User: My target is ribosome-binding factor A from Corynebacterium urealyticum, a protein that helps the small ribosomal subunit mature.

Target sequence: MADNARAARMAKRIQQIVAVAIEREIKDPRLEYVTITDTRMTGDLHDASVFYTVRGASIDEEPDVPLAAAALESAKGQLRKIVGDQLSVRFTPTLSFVHDTVPEASAHMEKLLAEARAKDEAVRAQAAQAKPAGEANPYKERN

Starting minibinder, 64 residues: SYLEELIEEVKRLTQETLAVTENPEIIEFLNKLYKMFSEEPPSMFTEEKAEAFIRGLKELKRLQ

Modelled complex:
């Protein structure tokens, strides 16, 4: 079906319903660190892909993605029922959960950039300190 | 589409940066990034996020 606007509107509704339900209705502590980031639907309105991220319990802990995925699968039937009750449609879309890896990749890129910038600044600072007398420049800047 | 053009640009810049870096951590990251942009459907990404990766890859390459 070519009605992408209808699918987009329903996807937004489902995203809001699922995000609220995870926070307020599903009593599973494994979902504490899950955030819903997007929802996409097939054009026939039968299947919804619900995108999520997972954070670690602290800044230094890695996210427990398998645990979050298991919790979402366990809650899938209840979440679909909640969606169906609030949408009031004849056929409630199926739910599939997709781990969104882009935020993690973005964060990793920023870390690598910070490290590379710091290394570059240290090399330049060392070269500047070496200039006053007996000068040697052990590093040359590359293009 | 414009998004698909941005995805291809991320992949190209990733390969260009792989060709000039000797840092193992950067190499590992770039291989994962290339795989992600090659294997995931375009809908996994947005123009804003793809543009951010392009900017980051250009800077990362420059710093090598």
């Amino acid at each position: 079906m070519a009605d992408n606007a209808r699918a987009a509107r329903m996807a937004k509704r489902i995203q809001q319903i699922v995000a609220v339900a995870i926070e307020r209705e599903i009593k599973d502590p494994r979902l504490e660190y899950v955030t819903i980031t997007d929802t996409r639907m097939t054009g026939d309105l039968h299947d919804a892909s619900v995108f999520y991220t997972v954070r670690g319990a602290s800044i230094d802990e890695e996210p427990d993605v398998p645990l979050a995925a298991a919790a979402l699968e366990s809650a899938k039937g209840q979440l679909r029922k909640i969606v169906g009750d609030q949408l009031s449609v004849r056929f409630t879309p199926t739910l599939s959960f997709v781990h969104d890896t882009v935020p993690e990749a973005s964060a990793h890129m920023e870390k690598l950039l910070a490290e590379a910038r710091a290394k570059d600044e240290a090399v330049r600072a060392q070269a500047a300190q070496a200039k006053p007398a007996g000068e040697a420049n052990p590093y040359k800047e590359r293009n | 589409s414009y998004l698909e053009e941005l995805i291809e640009e991320v992949k190209r810049l990733t390969q260009e940066t792989l060709a000039v870096t000797e840092n193992p951590e950067i190499i590992e990251f770039l291989n994962k990034l290339y795989k992600m942009f090659s294997e995931e459907p375009p809908s996994m990404f947005t123009e804003e996020k793809a543009e951010a990766f392009i900017r980051g890859l250009k800077e990362l390459k420059r710093l090598q």

Where does the binder sit?

Model: Mostly along a target helix, covering V102, A105, M109, L112 and L113 with its own second and third helices. The loop between those two reaches the target's strands near R40 and F51. All structures and outcomes here come from computational prediction, so real binding may differ.

User: Call the best design so far the template. What does the swap M44Y do in the first round?

Model: Computed binding is about unchanged. In the binder's loop, M44 only grazes the target. Tyrosine rests against target F51, V98, H99 and V102, and hydrogen-bonds to T101 and the backbone of H99 and T101, while binder M36 loses target A105. The richer contacts bring no clear gain, so the template stays.

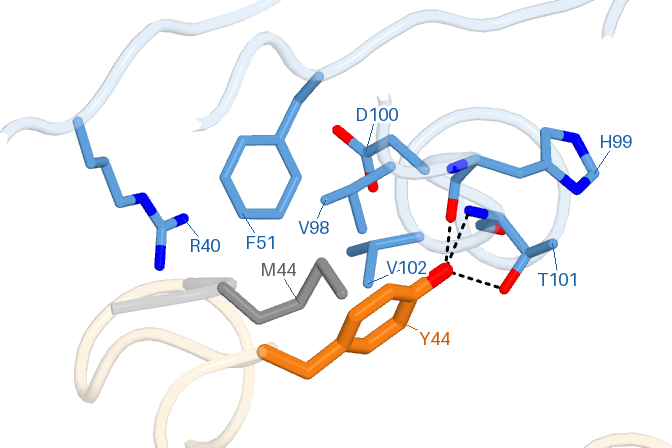
M44Y, with the old side chain gray, the new one orange, and target residues including F51, H99 and T101 blue. Dashes in these pictures mark polar contacts in a single prediction; the discussion ignores those that don't recur across predictions.

User: What about M36Q, in the second helix?

Model: It is expected to hurt. Methionine lies against target T101, V102 and A105, and glutamine trades that packing for a hydrogen bond to T101. Although contacts appear elsewhere, a polar group seems a poor substitute for nonpolar cover here. M36 stays.

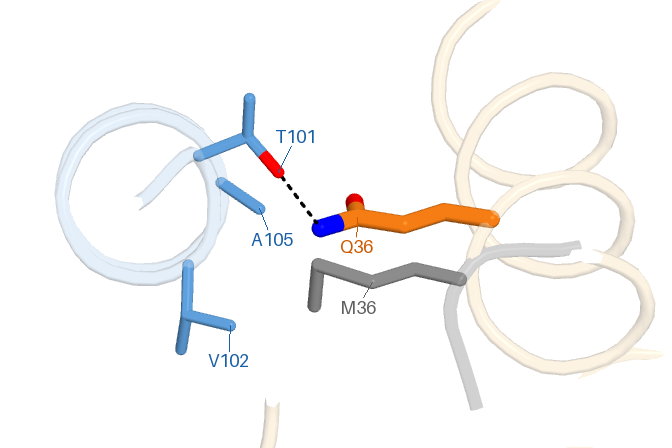
M36Q beside target T101, V102 and A105.

User: And M36I?

Model: That scores level with the template and is not adopted. Isoleucine touches only target T101, giving up V102 and A105. This suggests that hydrophobic character matters more here than methionine's full reach.

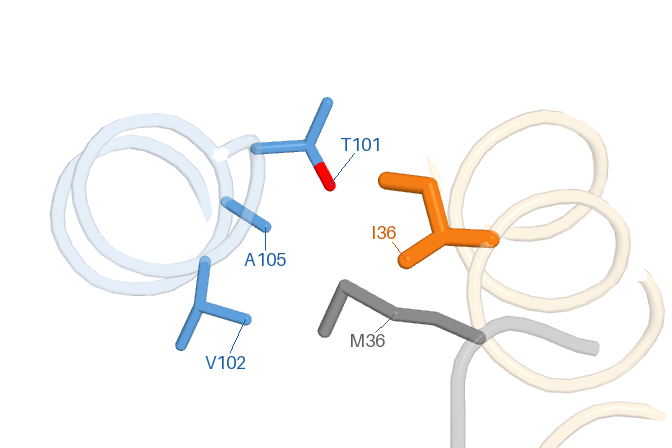
M36I beside target T101, V102 and A105.

User: How does K49Q fare, in the third helix?

Model: It is expected to be a stronger binder and becomes the template. Both lysine and glutamine lean on target V102, so the contacts don't explain the gain. Possibly an uncharged side chain is easier to shield from water beside that valine.

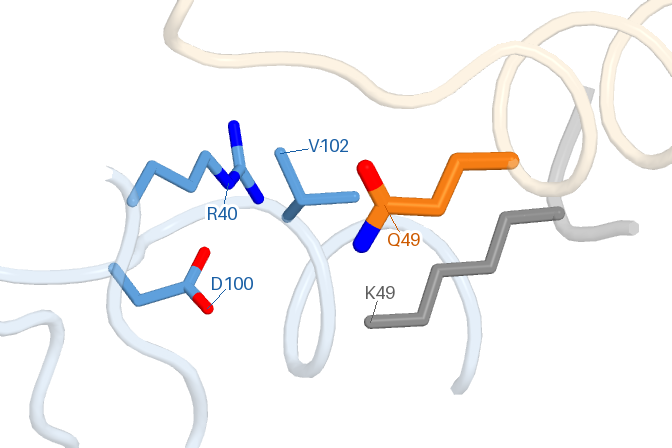
K49Q with target R40, D100 and V102.

User: What happens with F29Y?

Model: The predicted effect is neutral, so F29 remains. From the second helix, either ring sits against target A105, H108, M109 and L112. The added hydroxyl bonds to the A105 backbone, but binder F53 loses touch with target M109, which may offset that.

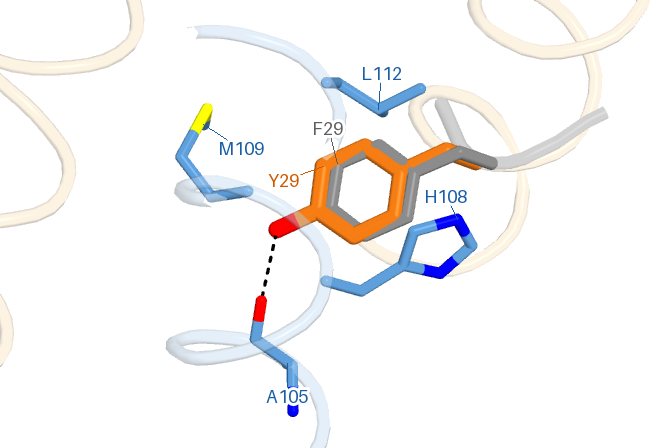
F29Y among target A105, H108, M109 and L112.

User: And L63W, near the end of the third helix?

Model: Computed binding holds steady, and the template is kept. Tryptophan covers target A116, R117 and D120 just as leucine does, so the larger ring finds no new partner. Elsewhere, binder M36 loses target T101, and binder F53 loses target M109.

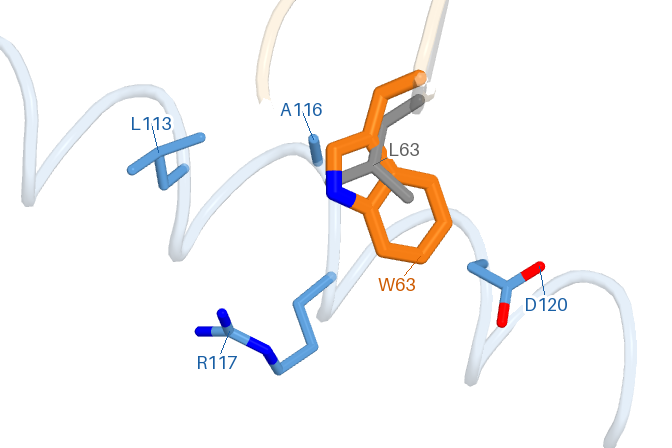
L63W with target L113, A116, R117 and D120.

User: What does E5R+M44Y do?

Model: Computed binding goes up, and both swaps join K49Q in the template. In the first helix, neither E5 nor R5 makes lasting contact with the target. M44 rests only on target F51, whereas Y44 adds V98 and V102, with hydrogen bonds to T101 and the H99 and T101 backbone.

A ring tipped with a hydroxyl plausibly suits this mix of nonpolar and polar groups. Yet M44Y alone makes no clear difference on the starting design, so neither swap can take sole credit.

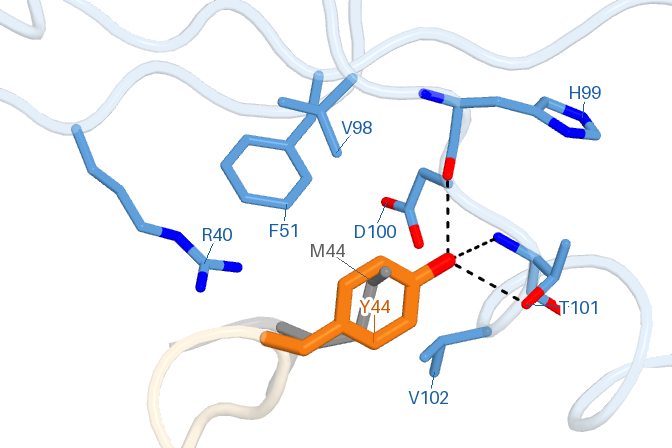
M44Y with target F51, V98, H99, T101 and V102.

User: How about F29Y+Y44L?

Model: The pair scores below the template and is dropped. Binder Y29 again bonds to the target's A105 backbone as binder F53 loses M109. Leucine at 44 keeps target F51 and V102 but gives up V98 and the tyrosine's hydrogen bonds. Since F29Y alone is neutral on an earlier template, the loop change is the likelier cause.

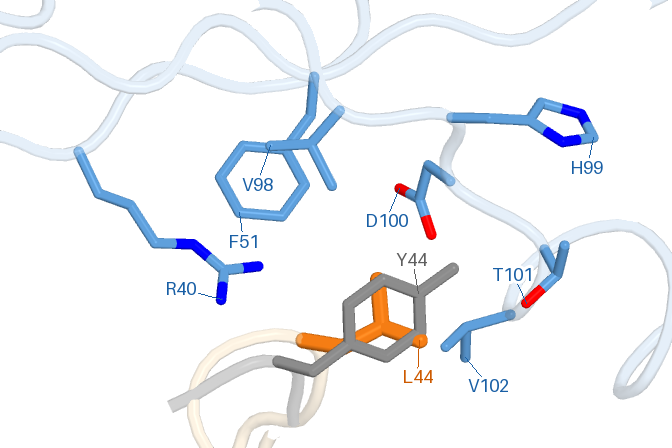
Y44L with target F51, V98, H99, T101 and V102.

User: What about L63Y?

Model: The predicted effect is slightly positive, and Y63 enters the template. It meets the same target residues as leucine, A116, R117 and D120, leaving the small gain unexplained. A partly polar ring may sit comfortably on this charged stretch.

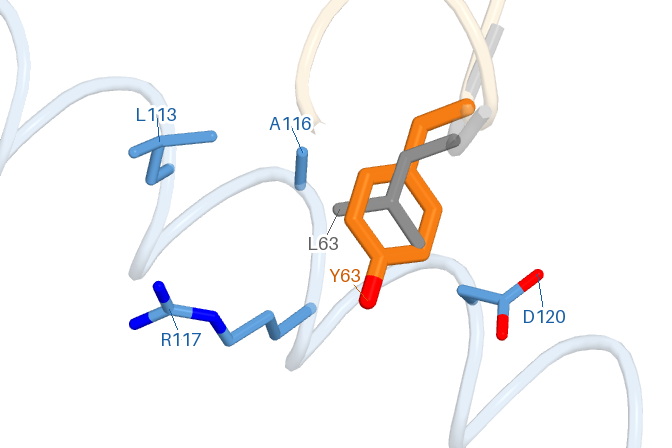
L63Y with target L113, A116, R117 and D120.

User: And Y2R, in the first helix?

Model: It scores about even with the template and is left out. Neither side chain engages the target steadily. The salt bridge from binder E59 to target R117 disappears without evident cost, hinting that it is dispensable.

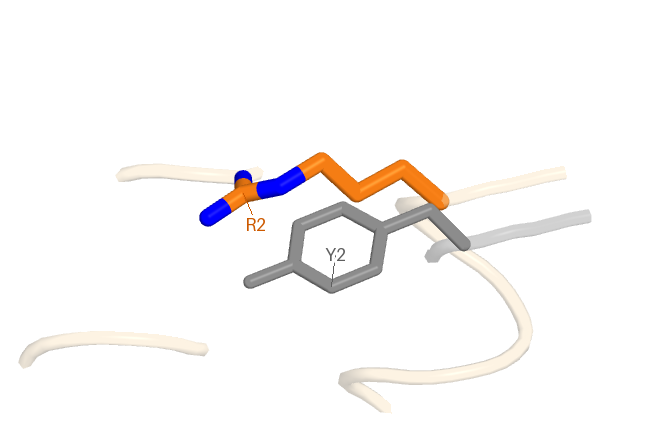
Y2R, with no target residue near enough to draw.

User: What does S43D do in the loop?

Model: It is expected to make little difference, so S43 stays. Both residues hydrogen-bond to target R40 through the backbone, which probably makes the side chain less important. Aspartate forms no salt bridge with that arginine, and binder M36 slips off target T101.

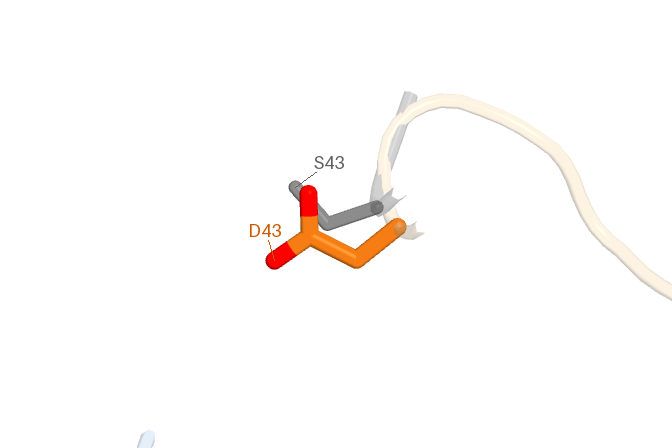
S43D, with no target residue close enough to appear.

User: How does E59Q+L60V fare?

Model: It is expected to be a far weaker binder and is discarded. Both third-helix positions still touch target L113, but glutamine loses the salt bridge to R117, and the shorter valine no longer reaches L112. Farther off, binder M36 loses target T101 and V102, and the loop's contacts rearrange.

Valine also favors helices less than leucine does, and the Y2R round loses the same bridge harmlessly. That casts suspicion on L60V, though neither swap is tested alone.

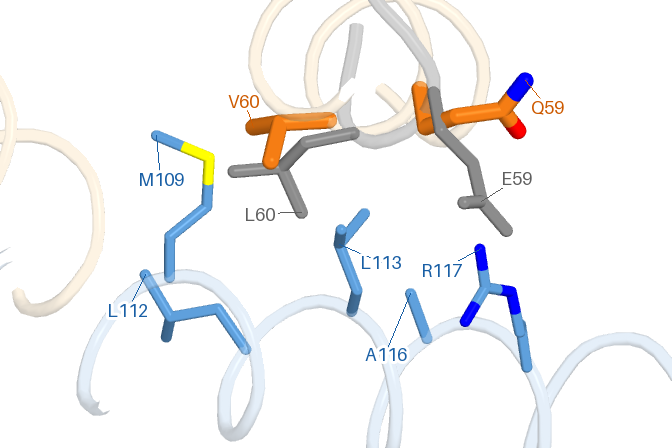
E59Q+L60V with target M109, L112, L113, A116 and R117.

User: What about M36K?

Model: Computed binding goes down, so methionine is retained. Lysine keeps contact with target V102 but replaces packing against T101 with a hydrogen bond. In the binder's loop, S43 loses its bond to target R40, and Y44 its bonds to the H99 and T101 backbone. As with glutamine, a polar tip appears ill suited to this spot.

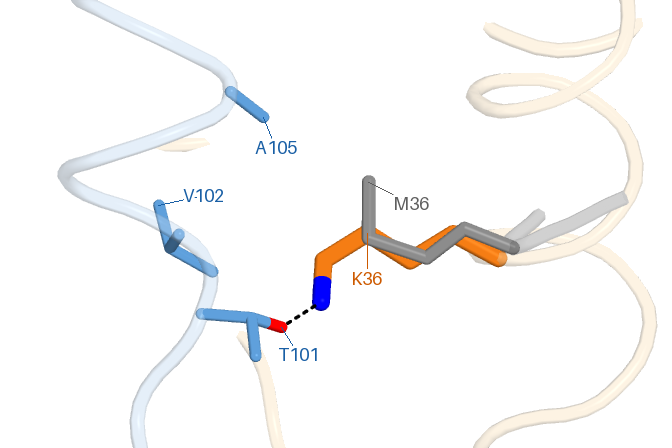
M36K beside target T101, V102 and A105.

User: And Q49E?

Model: The predicted effect is negative, and Q49 stays. Glutamate rests on target V102 as glutamine does, while binder L60 loses target L112. The two side chains are nearly the same shape, and lysine also trails glutamine, so the likely lesson is that this position disfavors either charge.

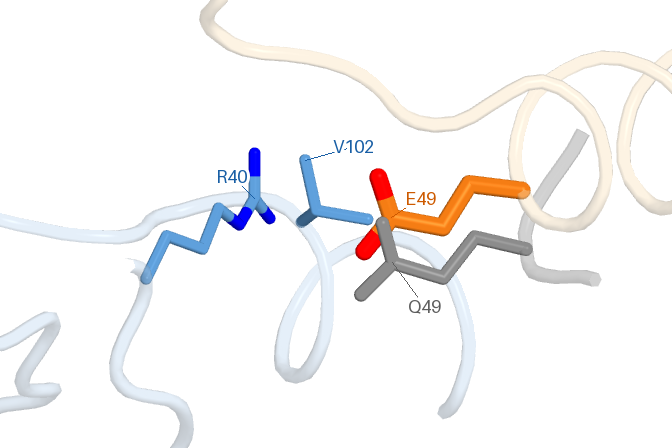
Q49E with target R40 and V102.

User: What happens with Y63I?

Model: Computed binding barely moves, and the template keeps Y63. Isoleucine meets the same target trio of A116, R117 and D120, so a ring seems unnecessary. Binder L60 loses target L112 here too, which suggests that this loss alone doesn't account for the drops in other rounds.

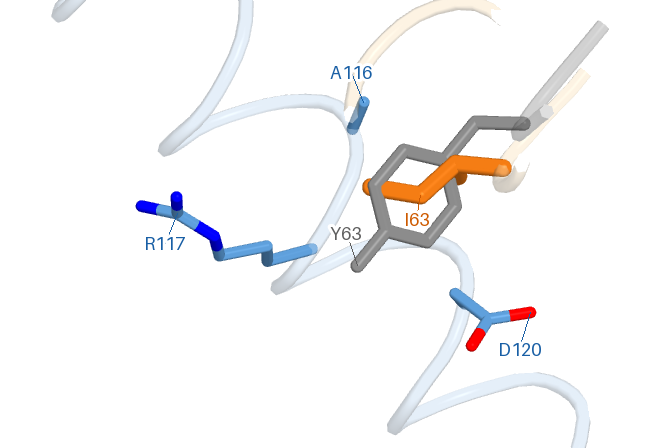
Y63I with target A116, R117 and D120.

User: How about E25Q+T46E?

Model: That scores far below the template and is not carried forward. In the second helix, E25 forms a salt bridge with target K111, hydrogen-bonds to H108 and lies against L112, despite the like charge of E115 nearby. Glutamine merely brushes L112 and E115.

In the loop, T46 skims target R40, while E46 has no lasting partner. Binder S43 also loses its bond to R40, and contacts shift around binder M36 and Y44. Losing E25's polar interactions is a plausible cause, but the two swaps cannot be separated.

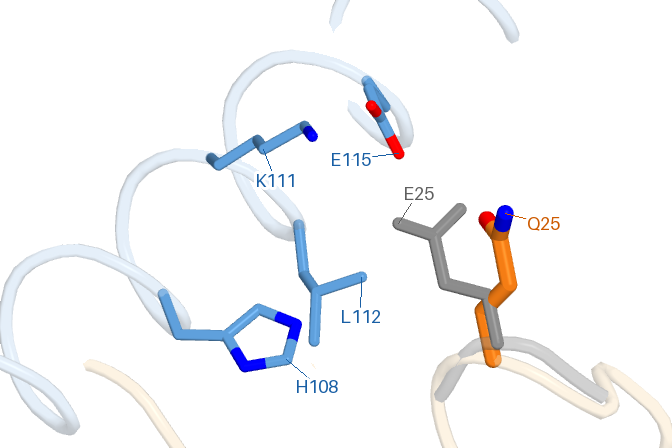
E25Q with target H108, K111, L112 and E115.

User: Which design comes out best overall?

Model: The one carrying E5R+M44Y+K49Q+L63Y. It is expected to be a far stronger binder than the start, and its interface is predicted with confidence.

Its sequence: SYLERLIEEVKRLTQETLAVTENPEIIEFLNKLYKMFSEEPPSYFTEEQAEAFIRGLKELKRYQ

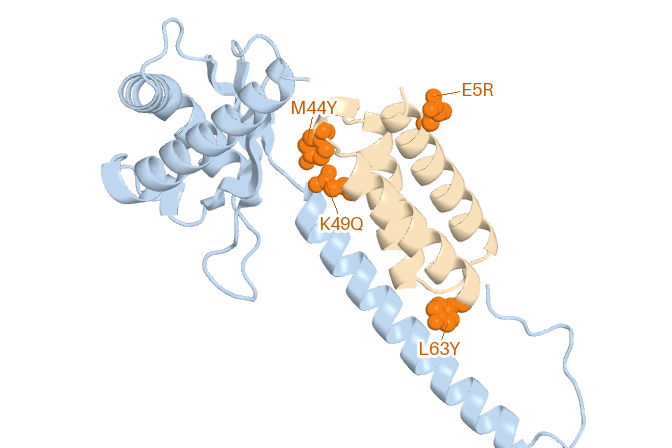
The final complex, with the target pale blue, the binder pale orange and side chains that differ from the start as orange spheres.

User: So what does this target want from a binder?

Model: The predictions favor a hydrophobic face along the target helix, supplied by binder I26, F29, M36, F45, F53, L57 and L60. Position 36 does best with a nonpolar side chain, methionine or isoleucine, and position 49 with neutral glutamine beside target V102.

In the loop, they favor tyrosine at 44, adopted together with R5, for packing near target F51 and hydrogen bonding around T101. Binder E25 offers an acidic partner to target H108 and K111. Position 63 accepts varied bulky side chains, with tyrosine slightly ahead of leucine.

They argue against glutamine or lysine at 36, either charge at 49, and the pair F29Y+Y44L, and most strongly against E59Q+L60V and E25Q+T46E. An extra hydrogen bond or a bigger ring does not by itself promise better predicted binding.